Designing a minibinder against a SocA-like Panacea domain protein

The starting design is an 82-residue minibinder that lays its strands and neighboring loops against its target, an antitoxin SocA-like Panacea domain-containing protein. All structures and binding outcomes here are computed predictions, not measurements.

Target sequence: MNETVRAGLDGRAVANFVLDFCEARGRKVTNLALQKIVYFCHVWSLIMLDRPLVKHQFEAWQYGPVLQYLYRQFKAFDRRPIEGRATEIDPATGANRVVTYRFDDDTEHMLQEIVDFYSRISAGDLVELSHAAGSPWDQVWNHKESVNPGMKIGNDQIVAYYSKVPPPFPIQ

Starting binder sequence: MKAPEGFELLSEEPLPPKVPTVESITHFIFRNKKTGKETELFLIRQKDGKVAVVKEDKDGDLPYDMLPGETVEELIANILNR

A model of the two together, with the target as the first chain:
């Protein structure tokens, strides 16, 4: 079988991992917080494992990095804690199912540390972390000299900035 | 349907649903007039009234749920212009 090398996973798979992790620990997660937690999972996967975790690009929105398709799935909760999981639709059949995830041991271990750290942080503080001066979000949101439809945050911008930032969580 | 500004509608084809909860599936192919890029979209209407547009992408299919007050034309235009 000759398959294209995949750059990453669907952000809904990562989101469902985050939601399962938090639920098991009694931690409530809003849509806003979920977006940031998934983003930082992607950031540190790029830095620590040299591979993109999420295959789609985040967008720079007013309140930080967002995956639009993931945001839309949980919009109904507004600012309330999310109940339920992200789903996919098979376009050939219309079948709708909860997105599943599967990670190798190294990735799963890393993600558990990242999520444990970031899921204890308030949504507002997560937004502030993503807004840091010179950060990938800041470069896209506050820079008007480049054409950037959809306000996309590139993996090269993430690596350039976060390669100089020590991970704020323990590495085991 | 009418193609968004800057796009050409190449195909609009109904597909048979395979699951009893689905009301309809419509397959679209759009071409960006400036770049020539073709995008496949699937408009899926559930019997319970939920609507989503699924974008076929080289990195996997992306469902975009239609928000309250949004039209299908607005959702498709948003997806095509990103």
């Amino acid at each position: 079988m000759n398959e294209t090398v995949r750059a990453g996973l669907d952000g809904r798979a990562v989101a469902n991992f985050v939601l399962d992790f938090c639920e098991a620990r009694g931690r409530k997660v809003t849509n806003l917080a979920l977006q940031k937690i998934v983003y930082f999972c992607h950031v540190w996967s790029l830095i620590m494992l040299d591979r993109p975790l999420v295959k789609h690009q985040f967008e720079a929105w007013q309140y930080g990095p967002v995956l639009q398709y993931l945001y839309r799935q949980f919009k109904a909760f507004d600012r309330r804690p999310i109940e339920g999981r992200a789903t996919e639709i098979d376009p050939a059949t219309g079948a709708n199912r909860v997105v599943t995830y599967r990670f190798d041991d190294d990735t799963e271990h890393m993600l558990q540390e990242i999520v444990d750290f970031y899921s204890r942080i308030s949504a507002g503080d997560l937004v502030e972390l993503s807004h840091a001066a010179g950060s990938p979000w800041d470069q896209v949101w506050n820079h008007k000299e480049s054409v950037n439809p959809g306000m996309k945050i590139g993996n090269d911008q993430i690596v350039a900035y976060y390669s100089k930032v020590p991970p704020p969580f323990p590495i085991q | 349907m009418k193609a968004p500004e800057g796009f050409e509608l190449l195909s609009e084809e109904p597909l048979p649903p395979k699951v009893p909860t689905v009301e309809s599936i419509t397959h679209f192919i759009f071409r960006n007039k400036k770049t020539g890029k073709e995008t496949e979209l699937f408009l899926i209407r559930q019997k319970d009234g939920k609507v989503a547009v699924v974008k076929e992408d080289k990195d996997g299919d992306l469902p975009y749920d239609m928000l309250p007050g949004e039209t299908v034309e607005e959702l498709i235009a948003n997806i095509l212009n990103r």

The binder's Lys18, Val19, Val22, Phe42, Ile44 and Val54 gather around the target segment from Ile89 to Ala95. A binder strand running from Asp61 to Asp65 makes backbone hydrogen bonds to the target's Arg12 and Arg72, while its Leu62 and Tyr64 meet target Tyr69. Salt bridges join binder Glu70 to target Arg72 and binder Arg82 to target Glu59.

Each mutant is made from the parent sequence, the best design so far, and its mutations carry forward only if it ranks higher.

Q: Binder Asp65 meets the target only through a backbone hydrogen bond to Arg72. What does Asp65Tyr do?

A: The mutant ranks higher and becomes the parent sequence. Tyr65 keeps the backbone bond, lies against the target's Arg72, Gln73 and Ile89, and hydrogen bonds to its Thr87 and Asn96. A large ring with a polar tip probably helps by spanning the target's helix and strands.

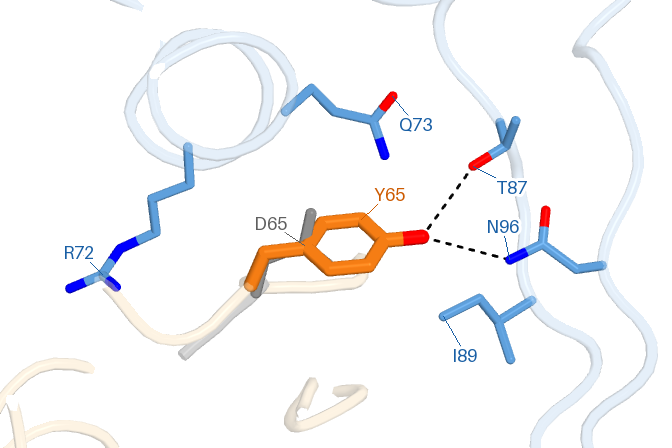
Asp65Tyr, with the old side chain gray, the new one orange, and target Arg72, Gln73, Thr87, Ile89 and Asn96 blue. Only one of the repeated predictions is pictured each time, with dashes for its possible hydrogen bonds; a bond that most other predictions lack is treated as absent in the text.

Q: Binder Gln46 grazes target Ile89 and Asn96, binder Asn78 hydrogen bonds to target Gln68, and binder Asn81 has no lasting contact. How do Gln46Glu, Asn78Asp and Asn81Gly fare together?

A: They rank higher, and all three are kept. Asp78 trades the Gln68 bond for a salt bridge with target Arg72, while Glu46 and Gly81 only brush target Asn96 and Pro149, respectively. Binder Val19 also gains contact with target Gly94. The new charge pair is a plausible cause, but its effect is not isolated.

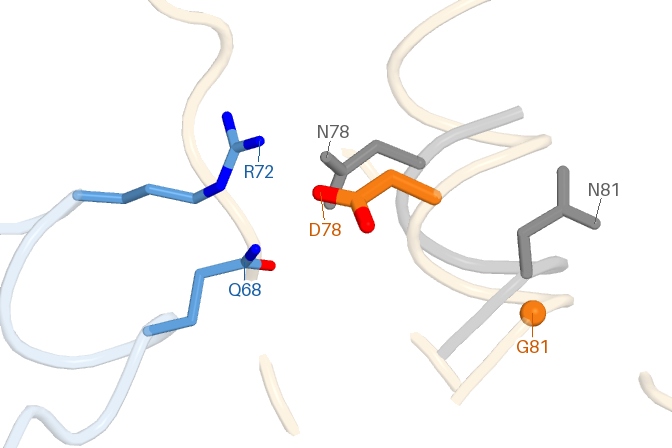
Asn78Asp and Asn81Gly, with target Gln68 and Arg72.

Q: Binder Asp61 rests on target Pro91 and bonds through its backbone to target Arg12. What happens when Asp61Glu lengthens it?

A: The design ranks lower. Both contacts survive, but the longer side chain brings its negative charge near target Asp90, which may cost some repulsion in this setting.

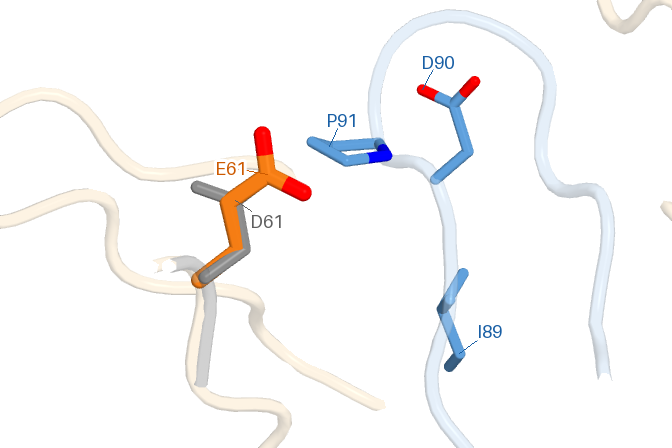
Asp61Glu beside target Ile89, Asp90 and Pro91.

Q: Binder Val22 sits against target Gly94, and binder Glu56 makes no consistent contact. Where do Val22Ala and Glu56Lys place the design?

A: It ranks higher, so both join the parent sequence. Ala22 only skims Gly94, Lys56 finds no steady partner on the target, and binder Glu46 gains a hydrogen bond to target Asn96. A smaller loop residue might let its neighbors settle, though either mutation could be responsible.

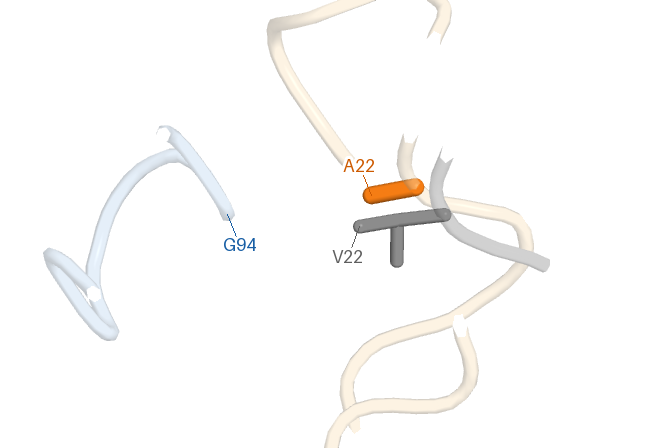
Val22Ala next to target Gly94.

Q: Binder Ala22 now skims target Gly94, while binder Tyr65 reaches from target Arg72 to Asn96. What comes of reverting both, with Ala22Val and Tyr65Asp?

A: This mutant ranks far lower. Val22 regains fuller contact with Gly94, but Asp65 touches only Arg72, and binder Glu46 loses its bond to Asn96. Losing the ring's reach probably accounts for part of the drop.

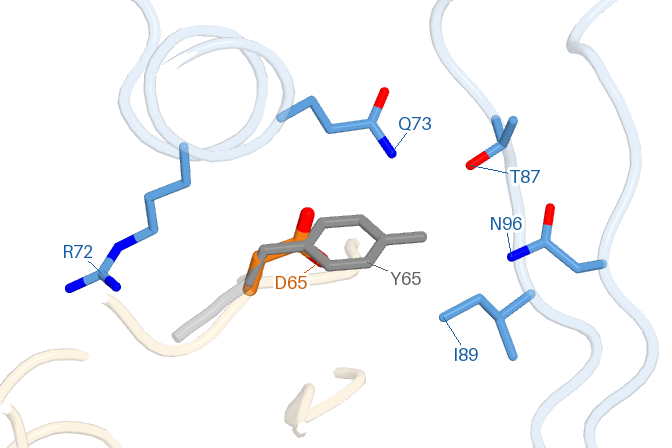
Tyr65Asp among target Arg72, Gln73, Thr87, Ile89 and Asn96.

Q: Binder Glu46 bonds to target Asn96, binder Tyr65 spans the target's helix and strands, and binder Leu67 leans on target Arg72 and Lys75. What about Glu46Phe, Tyr65Pro and Leu67Asp?

A: The combination ranks far lower, and the binder shifts position. Phe46 meets target Ile89 and Gly94, and Asp67 pairs with Arg72, but Pro65 retains only Ile89. Binder Lys18 lets go of target Thr93, although new contacts form elsewhere. Proline lacks a backbone amide hydrogen and may disrupt the strand, but the other mutations could contribute.

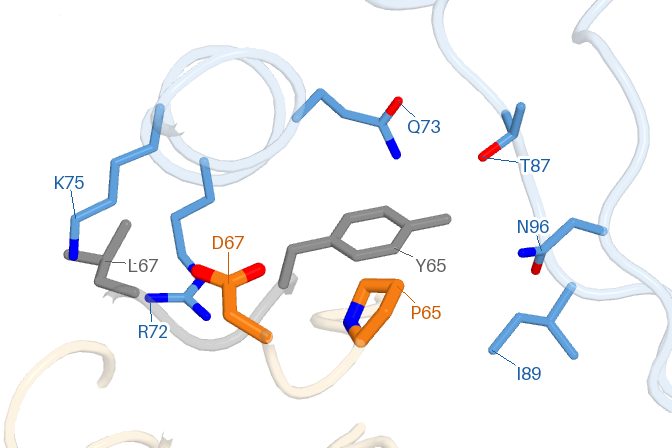
Tyr65Pro and Leu67Asp, with target residues including Arg72, Lys75 and Ile89.

Q: The ring of binder Phe42 lies against target Pro91. How does Phe42Leu compare?

A: It ranks far lower, and the binder can no longer be placed reliably on the target. Aromatic rings often stack well on proline, so this site seems to need a particular shape as well as a hydrophobic surface.

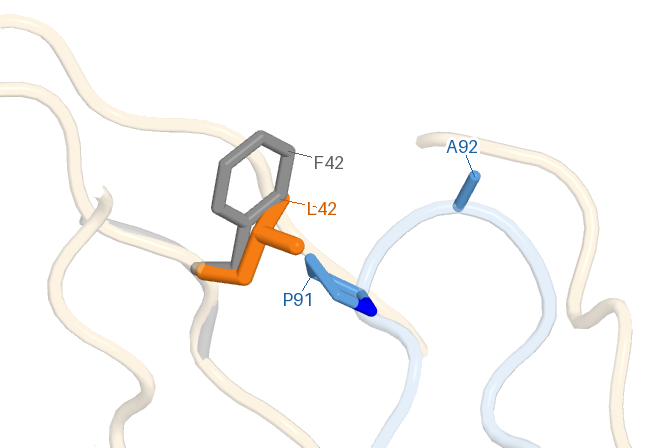
Phe42Leu laid onto the earlier design's pose, with target Pro91 and Ala92.

Q: Binder Lys18 touches target Thr93, and their backbones share a hydrogen bond. What follows if Lys18Ser is combined with Phe42Tyr, at the ring facing target Pro91?

A: The pair ranks far lower, with no dependable predicted arrangement. Serine may offer Thr93 too little surface, or the tyrosine hydroxyl may fit poorly near Pro91. The two effects cannot be separated.

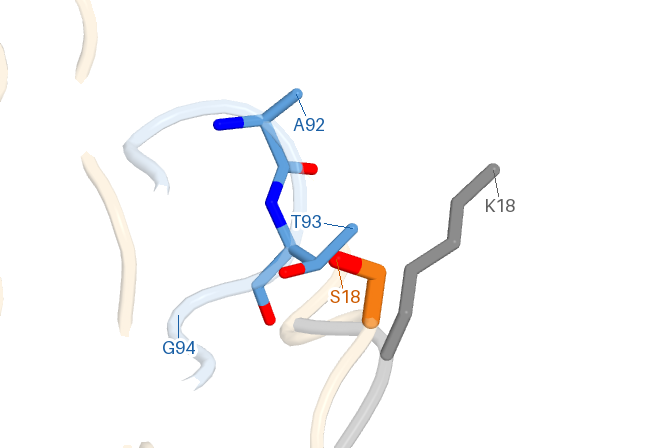
Lys18Ser laid onto the earlier design's pose, with target Ala92, Thr93 and Gly94.

Q: Binder Leu62 nestles against target His56 and Tyr69. What is the effect of Leu62Tyr?

A: The result is a lower rank. Tyr62 keeps both neighbors and adds hydrogen bonds to target Lys55 and His56, while binder Arg82 loses a hydrogen bond to target Gln68. The ring may nudge the rest of the interface out of place, offsetting its local gains.

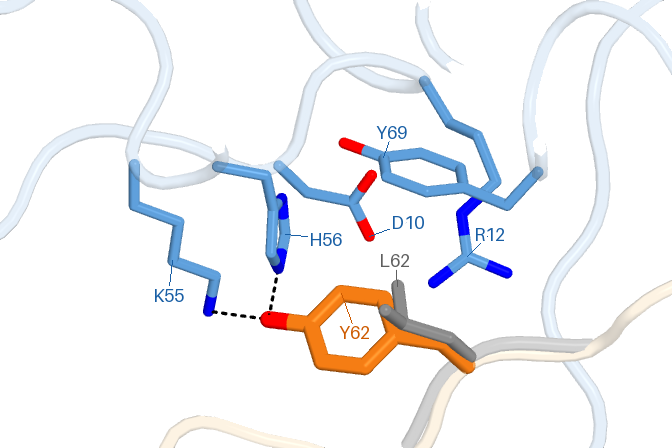
Leu62Tyr, with target residues including Lys55, His56 and Tyr69.

Q: Binder Asp61 contacts target Arg12 and Pro91, and binder Leu62 contacts target His56 and Tyr69. How do Asp61Thr and Leu62Phe perform?

A: Together they rank lower. Thr61 preserves the old contacts, whereas Phe62 leaves Tyr69 and picks up target Lys55. An aromatic ring may again fit less well than leucine, though threonine could share the cost.

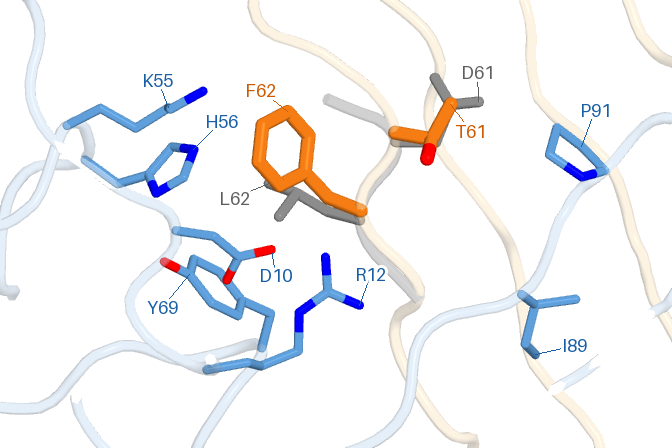
Leu62Phe and Asp61Thr, with target residues including Arg12, Lys55, His56, Tyr69 and Pro91.

Q: Binder Tyr65 engages target Arg72, Gln73, Thr87, Ile89 and Asn96. What does Tyr65Asp do alone?

A: It ranks lower. Only the contacts with Arg72 remain, which supports the value of tyrosine's wider reach. The fall was larger when Ala22Val came with it, suggesting that alanine at binder position 22 also helps.

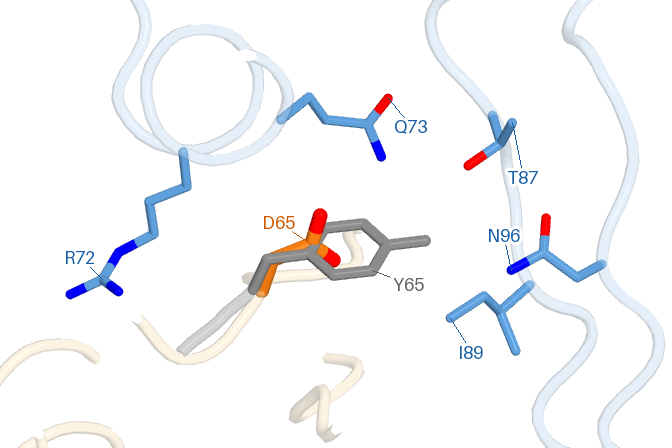
Tyr65Asp, shown with target Arg72, Gln73, Thr87, Ile89 and Asn96.

Q: Binder Pro17 and Leu75 make only glancing contact, with target Thr93 and Arg72 respectively. What happens with Pro17Leu and Leu75Glu?

A: The mutant ranks far lower, and its placement becomes uncertain. Such faint contacts do not explain this. Proline may shape the loop carrying binder Lys18, or leucine may help seat the binder's helix.

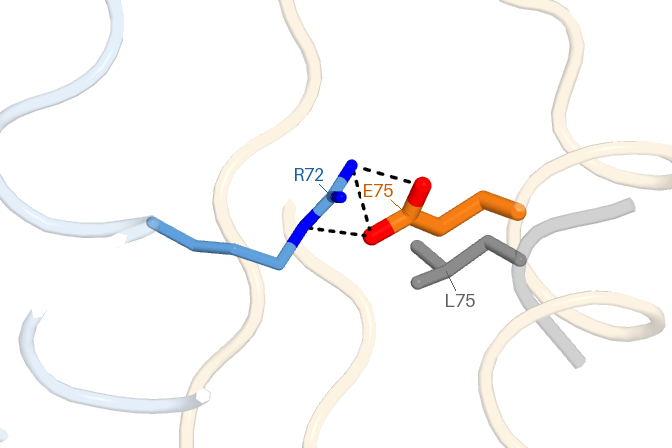
Leu75Glu near target Arg72.

Q: Binder Tyr65 lies along target Arg72, Gln73 and Ile89 and bonds to target Thr87 and Asn96. Where does Tyr65Leu rank?

A: Lower than the parent sequence. Leu65 keeps the backbone bond to Arg72 and touches Gln73, but loses the target's strands. Leucine apparently lacks the length and polar tip needed to engage them.

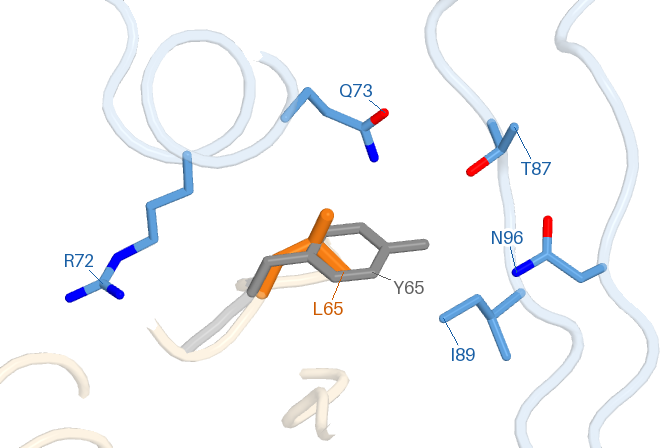
Tyr65Leu among target Arg72, Gln73, Thr87, Ile89 and Asn96.

Q: Binder Leu62 touches target His56 and Tyr69, and binder Glu70 forms a salt bridge with target Arg72. What do Leu62Ile and Glu70Asp bring?

A: They rank far lower. Both new residues keep the same partners, so the contacts offer no explanation. Isoleucine's branching or aspartate's shorter reach might strain the geometry.

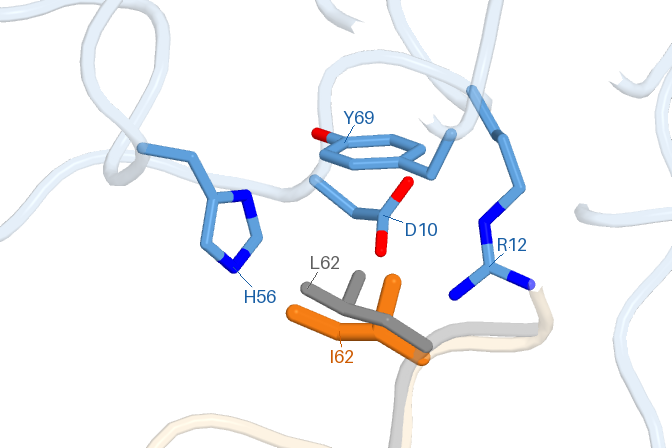
Leu62Ile with target Asp10, Arg12, His56 and Tyr69.

Q: Binder Tyr64 rests against target Gln68, Tyr69 and Arg72. What if Tyr64Trp accompanies Leu62Ile, at the position facing target His56 and Tyr69?

A: This design ranks lower. Both positions retain their neighbors, but binder Arg82 loses contact with Gln68. The changed shapes may fit less comfortably, although neither mutation is tested alone.

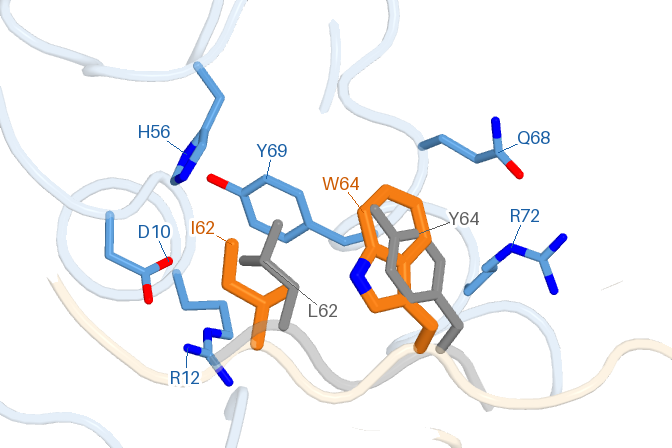
Tyr64Trp and Leu62Ile, with target residues including His56, Gln68, Tyr69 and Arg72.

Q: Binder Asp61 meets target Arg12 and Pro91, while binder Pro63 lies against target Arg12 and Ile89. How do Asp61Glu and Pro63Ala fare?

A: The pair ranks higher and is carried forward. Glu61 keeps its contacts and again sits near target Asp90, and Ala63 touches only Ile89. Binder Asp59 loses its packing against target Lys55, and binder Tyr65 and Arg82 lose hydrogen bonds to target Thr87 and Gln68, respectively. These losses do not explain the gain. Since Asp61Glu alone ranked lower in an earlier parent sequence, alanine may relax the strand enough to accommodate glutamate.

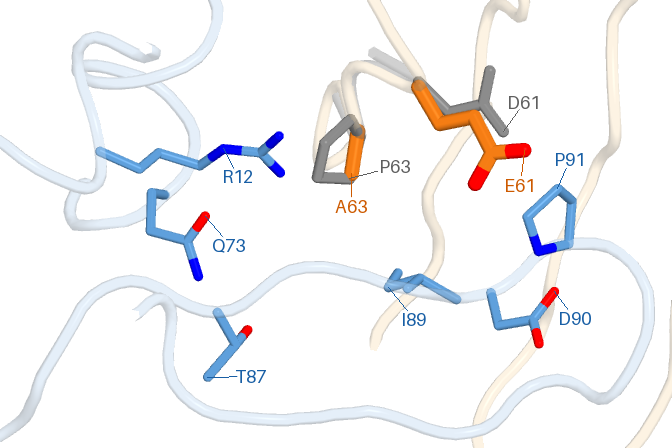
Pro63Ala and Asp61Glu, with target residues including Arg12, Ile89, Asp90 and Pro91.

Q: Binder Val19 sits against target Gly94 and Ala95, and binder Glu70 pairs with target Arg72. What results from Val19Trp and Glu70Arg?

A: The mutant ranks far lower, and no trustworthy placement emerges. Tryptophan may crowd the target's backbone, while arginine would put a positive charge beside Arg72. Either could be responsible.

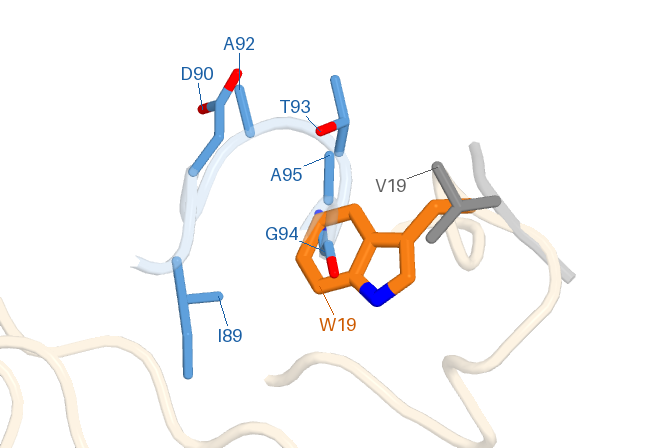
Val19Trp laid onto the earlier design's pose, with target residues including Thr93, Gly94 and Ala95.

The best design overall carries Val22Ala, Gln46Glu, Glu56Lys, Asp61Glu, Pro63Ala, Asp65Tyr, Asn78Asp and Asn81Gly. It ranks far higher than the start, and its interface is predicted with confidence.

Final binder sequence: MKAPEGFELLSEEPLPPKVPTAESITHFIFRNKKTGKETELFLIREKDGKVAVVKKDKDGELAYYMLPGETVEELIADILGR

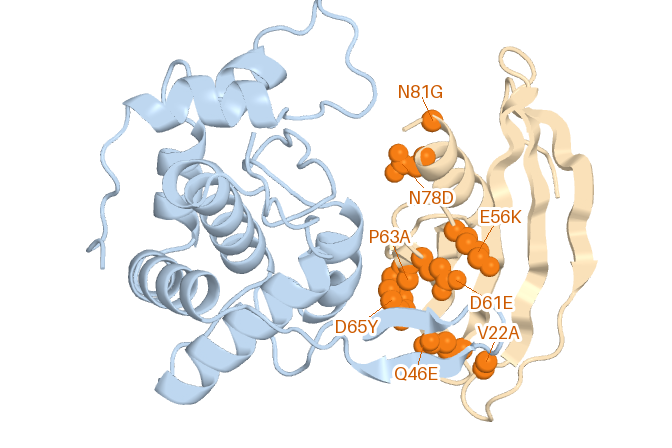
The final complex, with the target pale blue, the binder pale orange, and side chains that differ from the start as orange spheres.

Against this target, the predictions favor a binder strand whose backbone bonds to the target's Arg12 and Arg72. Along that strand they favor leucine at 62, tyrosine at 64, and glutamate at 61 when paired with alanine at 63. The clearest preference is for tyrosine at 65, which bridges the target's helix and strands as neither aspartate nor leucine does.

Around the target's Ile89 to Asn96 segment, the favored binder sets Phe42 against target Pro91, with its hydrophobic Ile44 and Val54 nearby and its Glu46 bonded to target Asn96. It also keeps Lys18 and compact side chains at 19 and 22. Acidic residues at binder positions 70 and 78 complement target Arg72, although these loop and charge preferences rest on combined mutations.

The predictions argue against leucine at binder position 42 and aromatic rings at 62. More tentatively, they disfavor isoleucine at 62, proline at 65, bulk at 19, a shorter or positive side chain at 70, and replacing the binder's Pro17 and Leu75, which may support the interface from behind.